# Substitutions in a nanobody designed against ribosomal protein L29

The target is the 50S ribosomal protein L29 from Desulforamulus.

Target sequence: MSLTSEELREAMFRTRLEVFELMYQLRITTDPLERKSIKIRIKTLQRLHYWQIRQLQHLEEQECPLNK

Starting nanobody (both chains are numbered sequentially): EVQLVESGGGLVQPGGSLRLSCAASGGTSSDYDIGWFRQAPGKEREFVAAIDVSDGITAYADSVKGRFTISADNSKNTAYLQMNSLKPEDTAVYYCAKFAGLGLQDWGQGTLVTVSS

Structure prediction before any mutation:
Amino acid sequence: MSLTSEELREAMFRTRLEVFELMYQLRITTDPLERKSIKIRIKTLQRLHYWQIRQLQHLEEQECPLNK
Amino acid sequence: EVQLVESGGGLVQPGGSLRLSCAASGGTSSDYDIGWFRQAPGKEREFVAAIDVSDGITAYADSVKGRFTISADNSKNTAYLQMNSLKPEDTAVYYCAKFAGLGLQDWGQGTLVTVSS
């Protein structure tokens, strides 16, 4: 079965929540190596979120086609 | 710029209930993730609950599942945290935060909840 828009929205929400928690951790972390690791993880999740946005747009366009 | 205002904190007996509110102002309706965090004296701030205001998807910390309920009013840019069956270990300053897309964190000033007999 293909991914539903509801399932994708939940995944996107959890991605945003993880980024938010990592950004808080970054604010309180002083060790340079730990800071670099956190920044890399944030960027990875931000790229995933951008891809998820595009996938959601495709799913919603299919659900509301303009057939004229 | 977004401003967040928490309200509803206070003193309550164990087993009691409180409802916290988090009102967002000066922002836009496009940023609909609101979360609640708490910080007890001498402890790190910890996640409590979050909601995607636009579609009602929620997440909770294990320690509050079944006792706390997060909800939102889309028309008012306001989130609510209903806290039932309160315990002394729920005592903390409760902060709300708005997830502005994947950008800057916006935090409120906090509201104190004290659970004590």

All structures and effects on binding described here are computed predictions, not measurements.

## I to W at position 57 and G to P at position 103

With both substitutions, predicted affinity falls. In the starting design, CDR2 residue I57 rests against the target's R9, E10 and F13, while G103 in CDR3 grazes the target's M23. The mutant cannot be placed reliably. Tryptophan adds bulk and proline restricts the backbone, but either could be responsible.

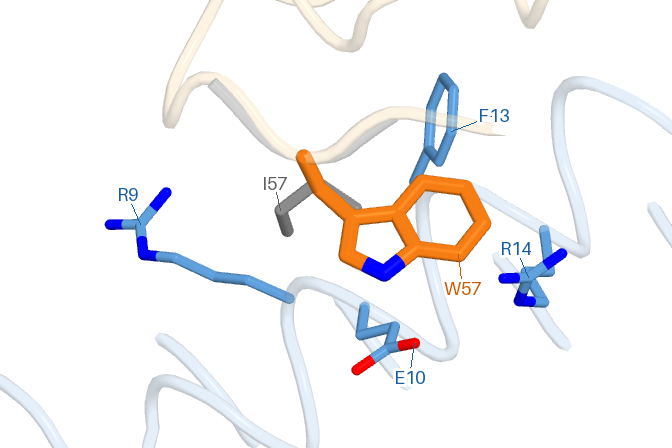
I to W at position 57, overlaid on the earlier pose near target R9, E10, F13 and R14, with the old side chain gray, the new one orange and target residues blue. Dashes in these pictures mark polar contacts in a single prediction; the text counts only contacts that most of the models share.

## F to E at position 99

This CDR3 substitution is predicted to be damaging. F99 lies against the target's L17 and F20, and the glutamate mutant has no dependable binding geometry. A carboxylate is probably a poor replacement for a ring on this hydrophobic surface.

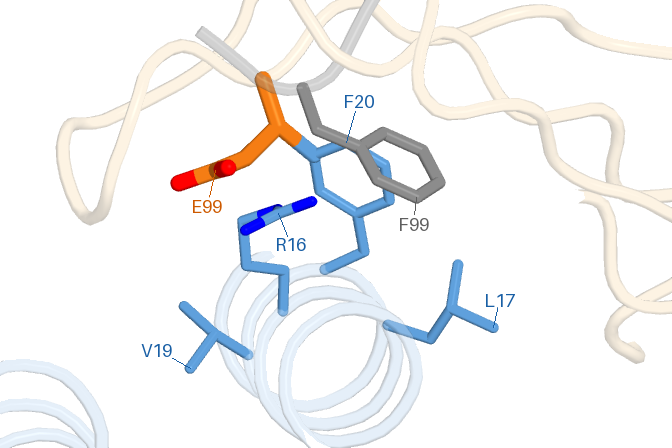
F to E at position 99, with target R16, L17, V19 and F20.

## D to W at position 52

The mutant underperforms in silico. D52 in CDR2 touches the target's F13 and forms a salt bridge with its R16. Tryptophan cannot pair with that charge and needs much more room, although the modelled complex is too uncertain to show which matters.

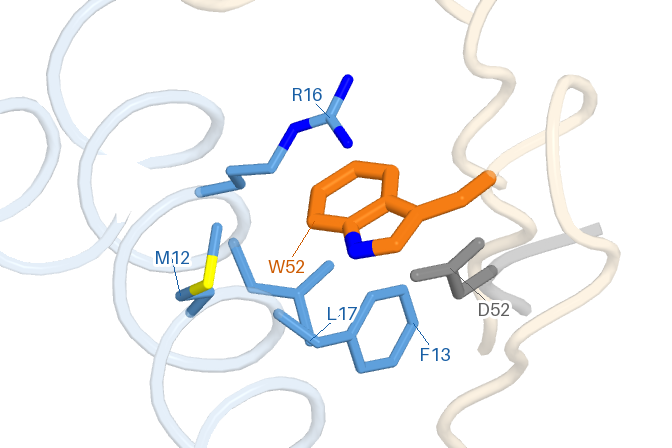
D to W at position 52, with target M12, F13, R16 and L17.

## F to V at position 99 and G to A at position 103

Computed binding goes down for this pair, and no trustworthy arrangement of the chains emerges. Valine offers less surface than F99 to the target's L17 and F20, while alanine reduces flexibility near the target's M23. The effects cannot be separated here.

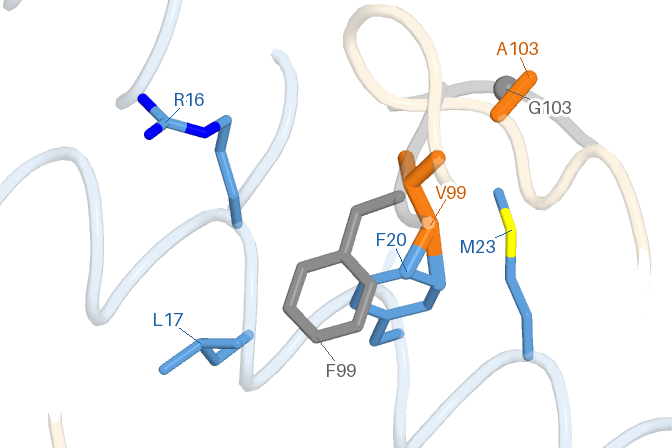
F to V at position 99 and G to A at position 103, with target R16, L17, F20 and M23.

## Q to M at position 105

Methionine is predicted to be tolerated, with little change, and is not retained. Q105 in CDR3 hydrogen-bonds to the target's R27 and F20 backbone, and lies against its F20, M23 and Y24. M105 keeps only the packing on F20, while the binder's F99 gains contact with the target's R16. The glutamine's hydrogen bonds therefore seem to contribute little net benefit.

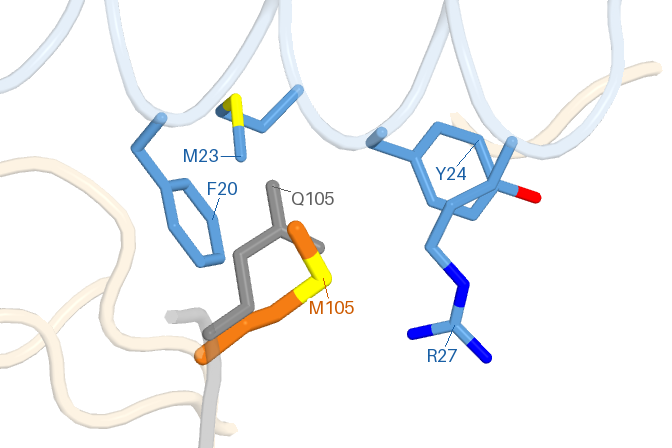
Q to M at position 105, with target F20, M23, Y24 and R27.

## D to E at position 33

Predicted affinity falls with this CDR1 substitution. D33 sits against the target's F13 and makes a salt bridge to its R16. Glutamate preserves the charge, yet the mutant's placement is uncertain. One extra methylene may carry the carboxylate beyond the position that suits the arginine.

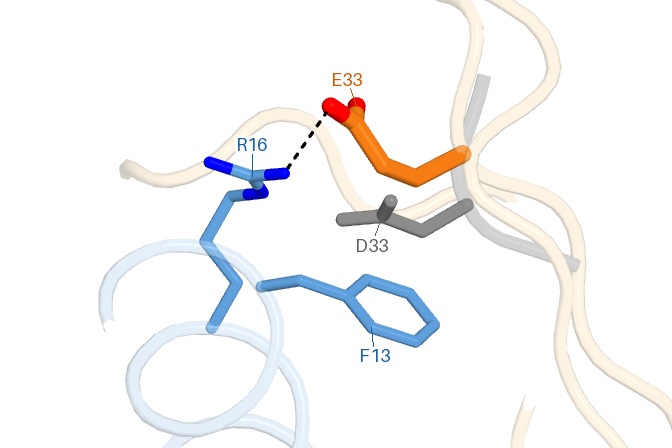
D to E at position 33, with target F13 and R16.

## S to G at position 54 and D to R at position 55

This CDR2 mutant outperforms the starting sequence in silico and becomes the working design. Neither serine nor glycine at 54 makes lasting contact with the target. D55 only brushes the target's R9, whereas R55 packs against it despite their like charges. The binder's F99 also gains contact with the target's R16. Arginines can stack, which may offset the repulsion, but glycine could also help by relaxing the loop, so neither substitution can be credited alone.

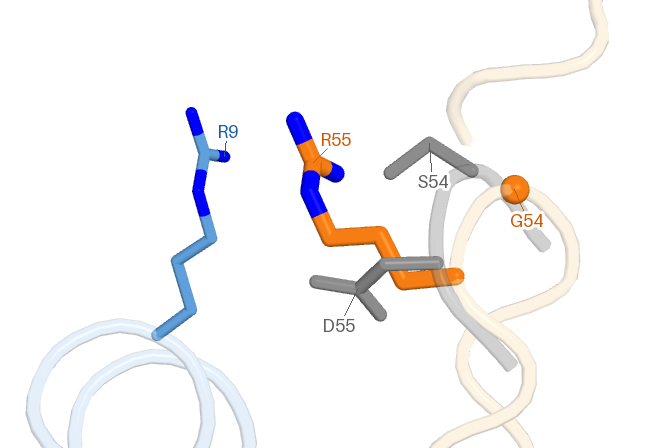
S to G at position 54 and D to R at position 55, with target R9.

## L to V at position 102

Computed binding is essentially unchanged, and leucine stays. L102 in CDR3 nestles among the target's R16, V19, Q46 and H49. Valine keeps these neighbors and adds a hydrogen bond from its own backbone to Q46, so the site appears to accept a shorter aliphatic group without rewarding it.

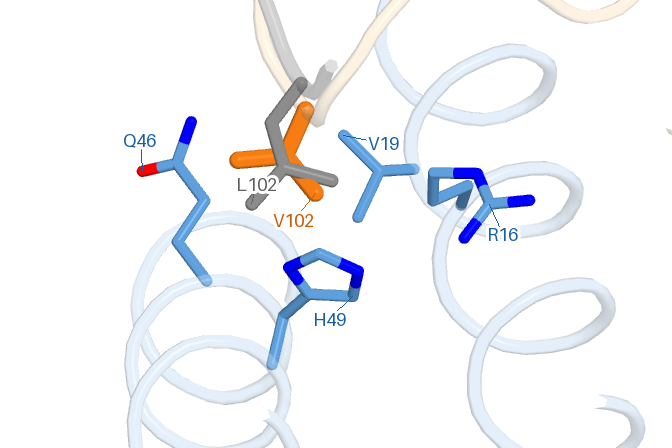
L to V at position 102, with target R16, V19, Q46 and H49.

## L to D at position 102

Aspartate is also predicted to be tolerated, bringing no gain, and is not kept. D102 gives up the leucine's packing and only skims the target's Q46. The contacts do not explain why this costs so little, though the result suggests that this packing is not essential.

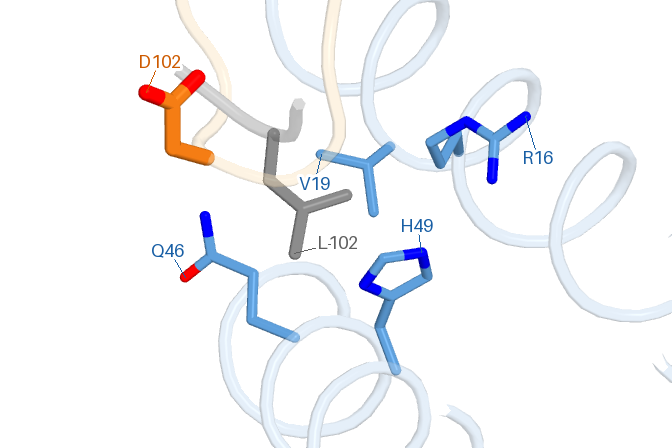
L to D at position 102, with target R16, V19, Q46 and H49.

## I to F at position 51

Here the mutant underperforms the working design in silico. I51 in CDR2 has only marginal contact with the target's F13, yet phenylalanine leaves the complex poorly defined. This position usually points into the nanobody's core, so a larger ring might disturb the loop carrying the binder's D52.

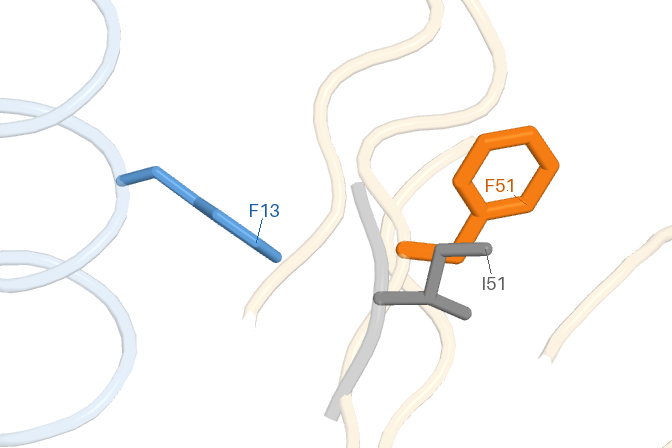
I to F at position 51, with target F13.

## Q to G at position 105

Predicted affinity rises, and glycine enters the working design. Just before the substitution, Q105 packs against the target's F20 and hydrogen-bonds to its backbone. G105 hardly reaches F20, but the binder's neighboring L104 now settles against the target's M23. Since methionine at 105 makes little difference, the benefit plausibly comes from the room or flexibility that glycine gives CDR3.

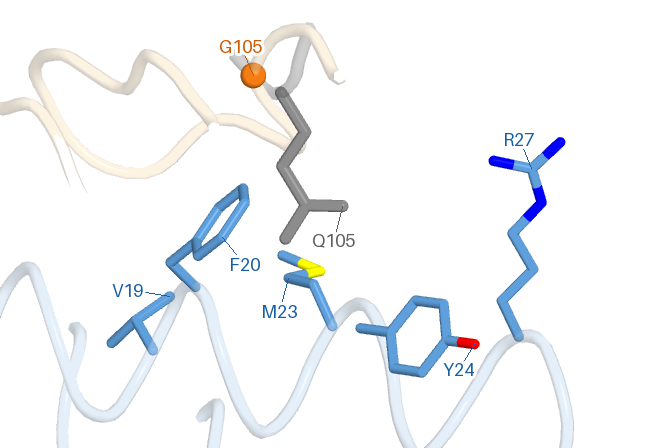
Q to G at position 105, with target V19, F20, M23, Y24 and R27.

## D to E at position 33, with G105 present

In this background, computed binding goes down sharply. D33 still contacts the target's F13 and pairs with its R16, and the glutamate mutant again lacks a credible docking arrangement. The repeated result supports the inference that side-chain length matters here, and that charge alone is insufficient.

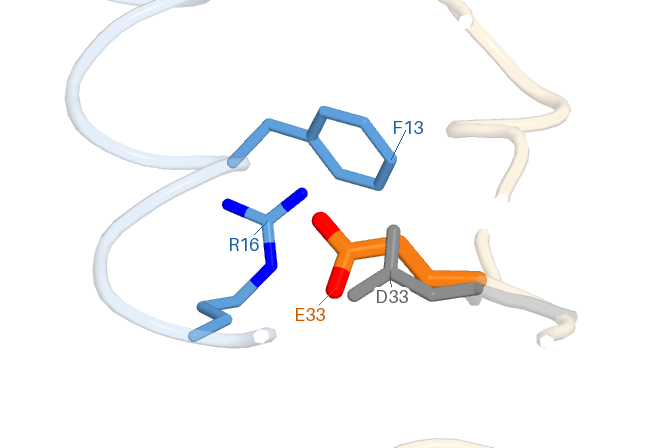
D to E at position 33, overlaid on the earlier pose, with target F13 and R16.

## D to S at position 52

Serine is predicted to be damaging. S52 still touches the target's F13, but the salt bridge to its R16 disappears, as does the contact between the binder's L104 and the target's M23. Both a small and a large neutral replacement thus fare worse than aspartate, which points to the charge pair as the useful feature.

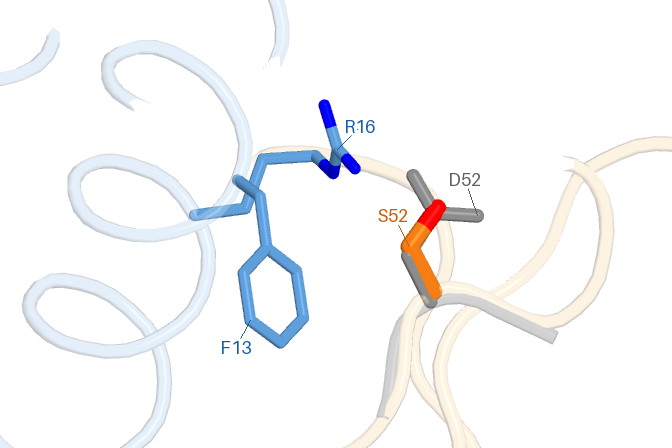
D to S at position 52, with target F13 and R16.

## L to R at position 102

With arginine, predicted affinity falls. The leucine's packing on the target's R16, V19, Q46 and H49 gives way to glancing contacts with its M23 and Q46, and the binder's L104 loses its hold on M23. Lost packing alone is an unlikely explanation, because aspartate is tolerated in the earlier background. A long, positive side chain near the target's R16 may instead displace the loop.

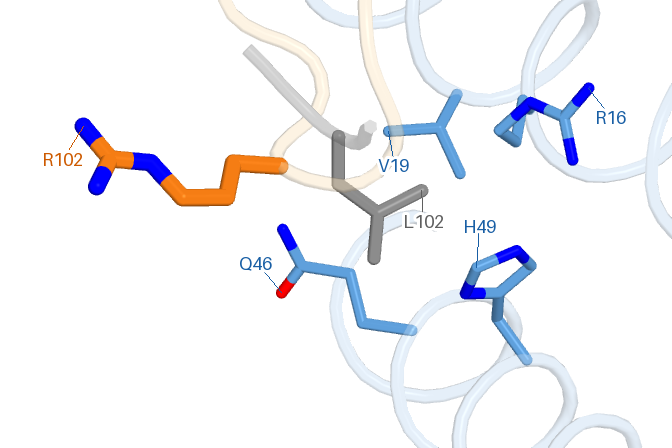
L to R at position 102, with target R16, V19, Q46 and H49.

## I to N at position 51 and L to T at position 102

The double mutant underperforms in silico. N51, like isoleucine, only grazes the target's F13. T102 packs against the target's R16, V19 and H49, and its backbone hydrogen-bonds to Q46, much as valine's does. These modest changes do not explain the decline. A polar residue at the normally buried position 51 is a possible cause, but neither substitution is tested alone.

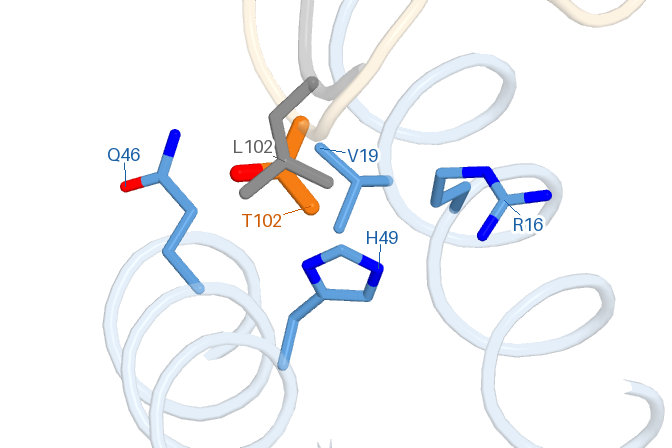
L to T at position 102, with target R16, V19, Q46 and H49.

## R to H at position 55

Computed binding holds steady, and the working design keeps arginine. H55 preserves the packing against the target's R9 and replaces the close approach of like charges with a hydrogen bond. Although that looks more favorable, the two residues perform alike, perhaps because both offer a flat group for R9 to lie against.

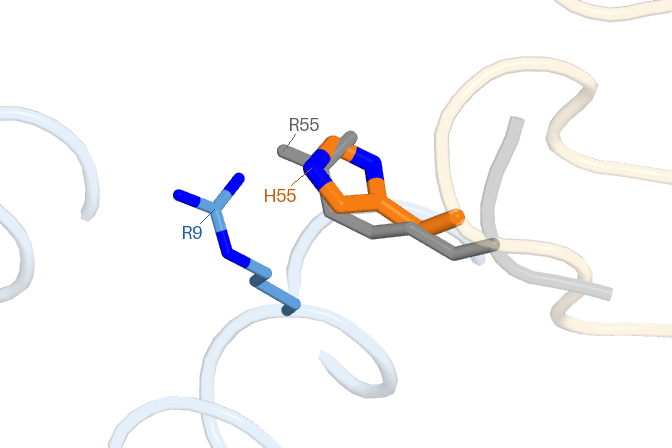
R to H at position 55, with target R9.

## F to D at position 99

This substitution is predicted to be severely damaging. In the working design, F99 contacts the target's R16, L17 and F20, while the aspartate mutant cannot be positioned with any certainty. As with glutamate, the nearby arginine does not appear to compensate for putting an acid against nonpolar side chains.

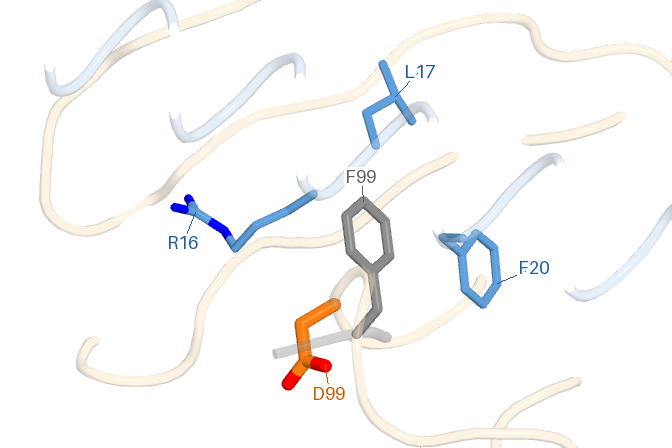
F to D at position 99, overlaid on the earlier pose, with target R16, L17 and F20.

## F to W at position 99

Tryptophan is predicted to be advantageous and joins the working design. W99 keeps the packing on the target's L17 and F20 but drops the phenylalanine's contact with its R16. With no new partner gained, the improvement probably reflects fuller coverage of the hydrophobic patch by the larger ring system.

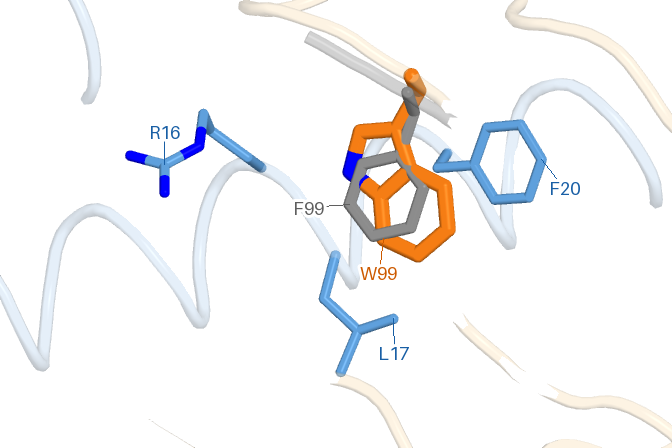
F to W at position 99, with target R16, L17 and F20.

## W to V at position 99

Predicted affinity falls steeply, so tryptophan remains. V99 still touches the target's F20 but no longer reaches its L17. Hydrophobicity alone seems inadequate, and the side chain apparently has to be broad enough to span both residues.

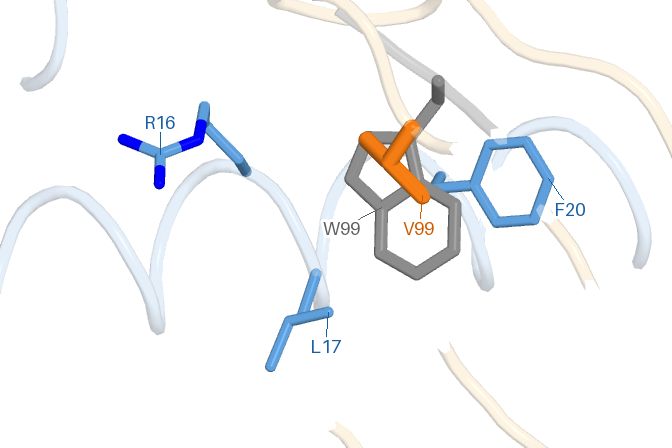
W to V at position 99, with target R16, L17 and F20.

## The resulting design and the target's preferences

The best design carries S to G at position 54, D to R at position 55, F to W at position 99 and Q to G at position 105. It far outperforms the starting nanobody in silico, and its interface is modelled with confidence.

Final sequence: EVQLVESGGGLVQPGGSLRLSCAASGGTSSDYDIGWFRQAPGKEREFVAAIDVGRGITAYADSVKGRFTISADNSKNTAYLQMNSLKPEDTAVYYCAKWAGLGLGDWGQGTLVTVSS

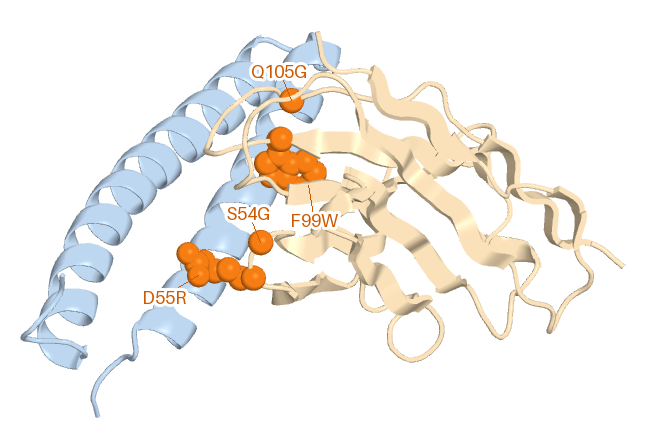
The final complex, with the target pale blue, the binder pale orange and side chains that differ from the start shown as orange spheres.

The predictions favor a binder that covers the target's helical patch of F13, L17 and F20 while pairing with its R16. Binder position 99 calls for a large aromatic residue, with tryptophan ahead of phenylalanine, and acids and valine are disfavored. Aspartate is preferred at both 33 and 52, where it pairs with R16. Lengthening the first or neutralizing the second lowers computed binding.

Around this center, the binder's A50, I57 and A59 meet the target's F13, and F47 meets its L17. The binder's F37, A97 and W107 surround the target's F20, and R45 lies against its Y24. These contacts are part of the model, but none is tested in isolation.

The edges are more permissive. Arginine and histidine serve about equally at binder position 55, alongside G54. Glycine is favored at 105, where it may let the binder's L104 reach the target's M23. Position 102 accepts leucine, valine or aspartate, but arginine is best avoided. The predictions also favor leaving I51 and G103 alone, although the evidence for G103 comes only from paired substitutions.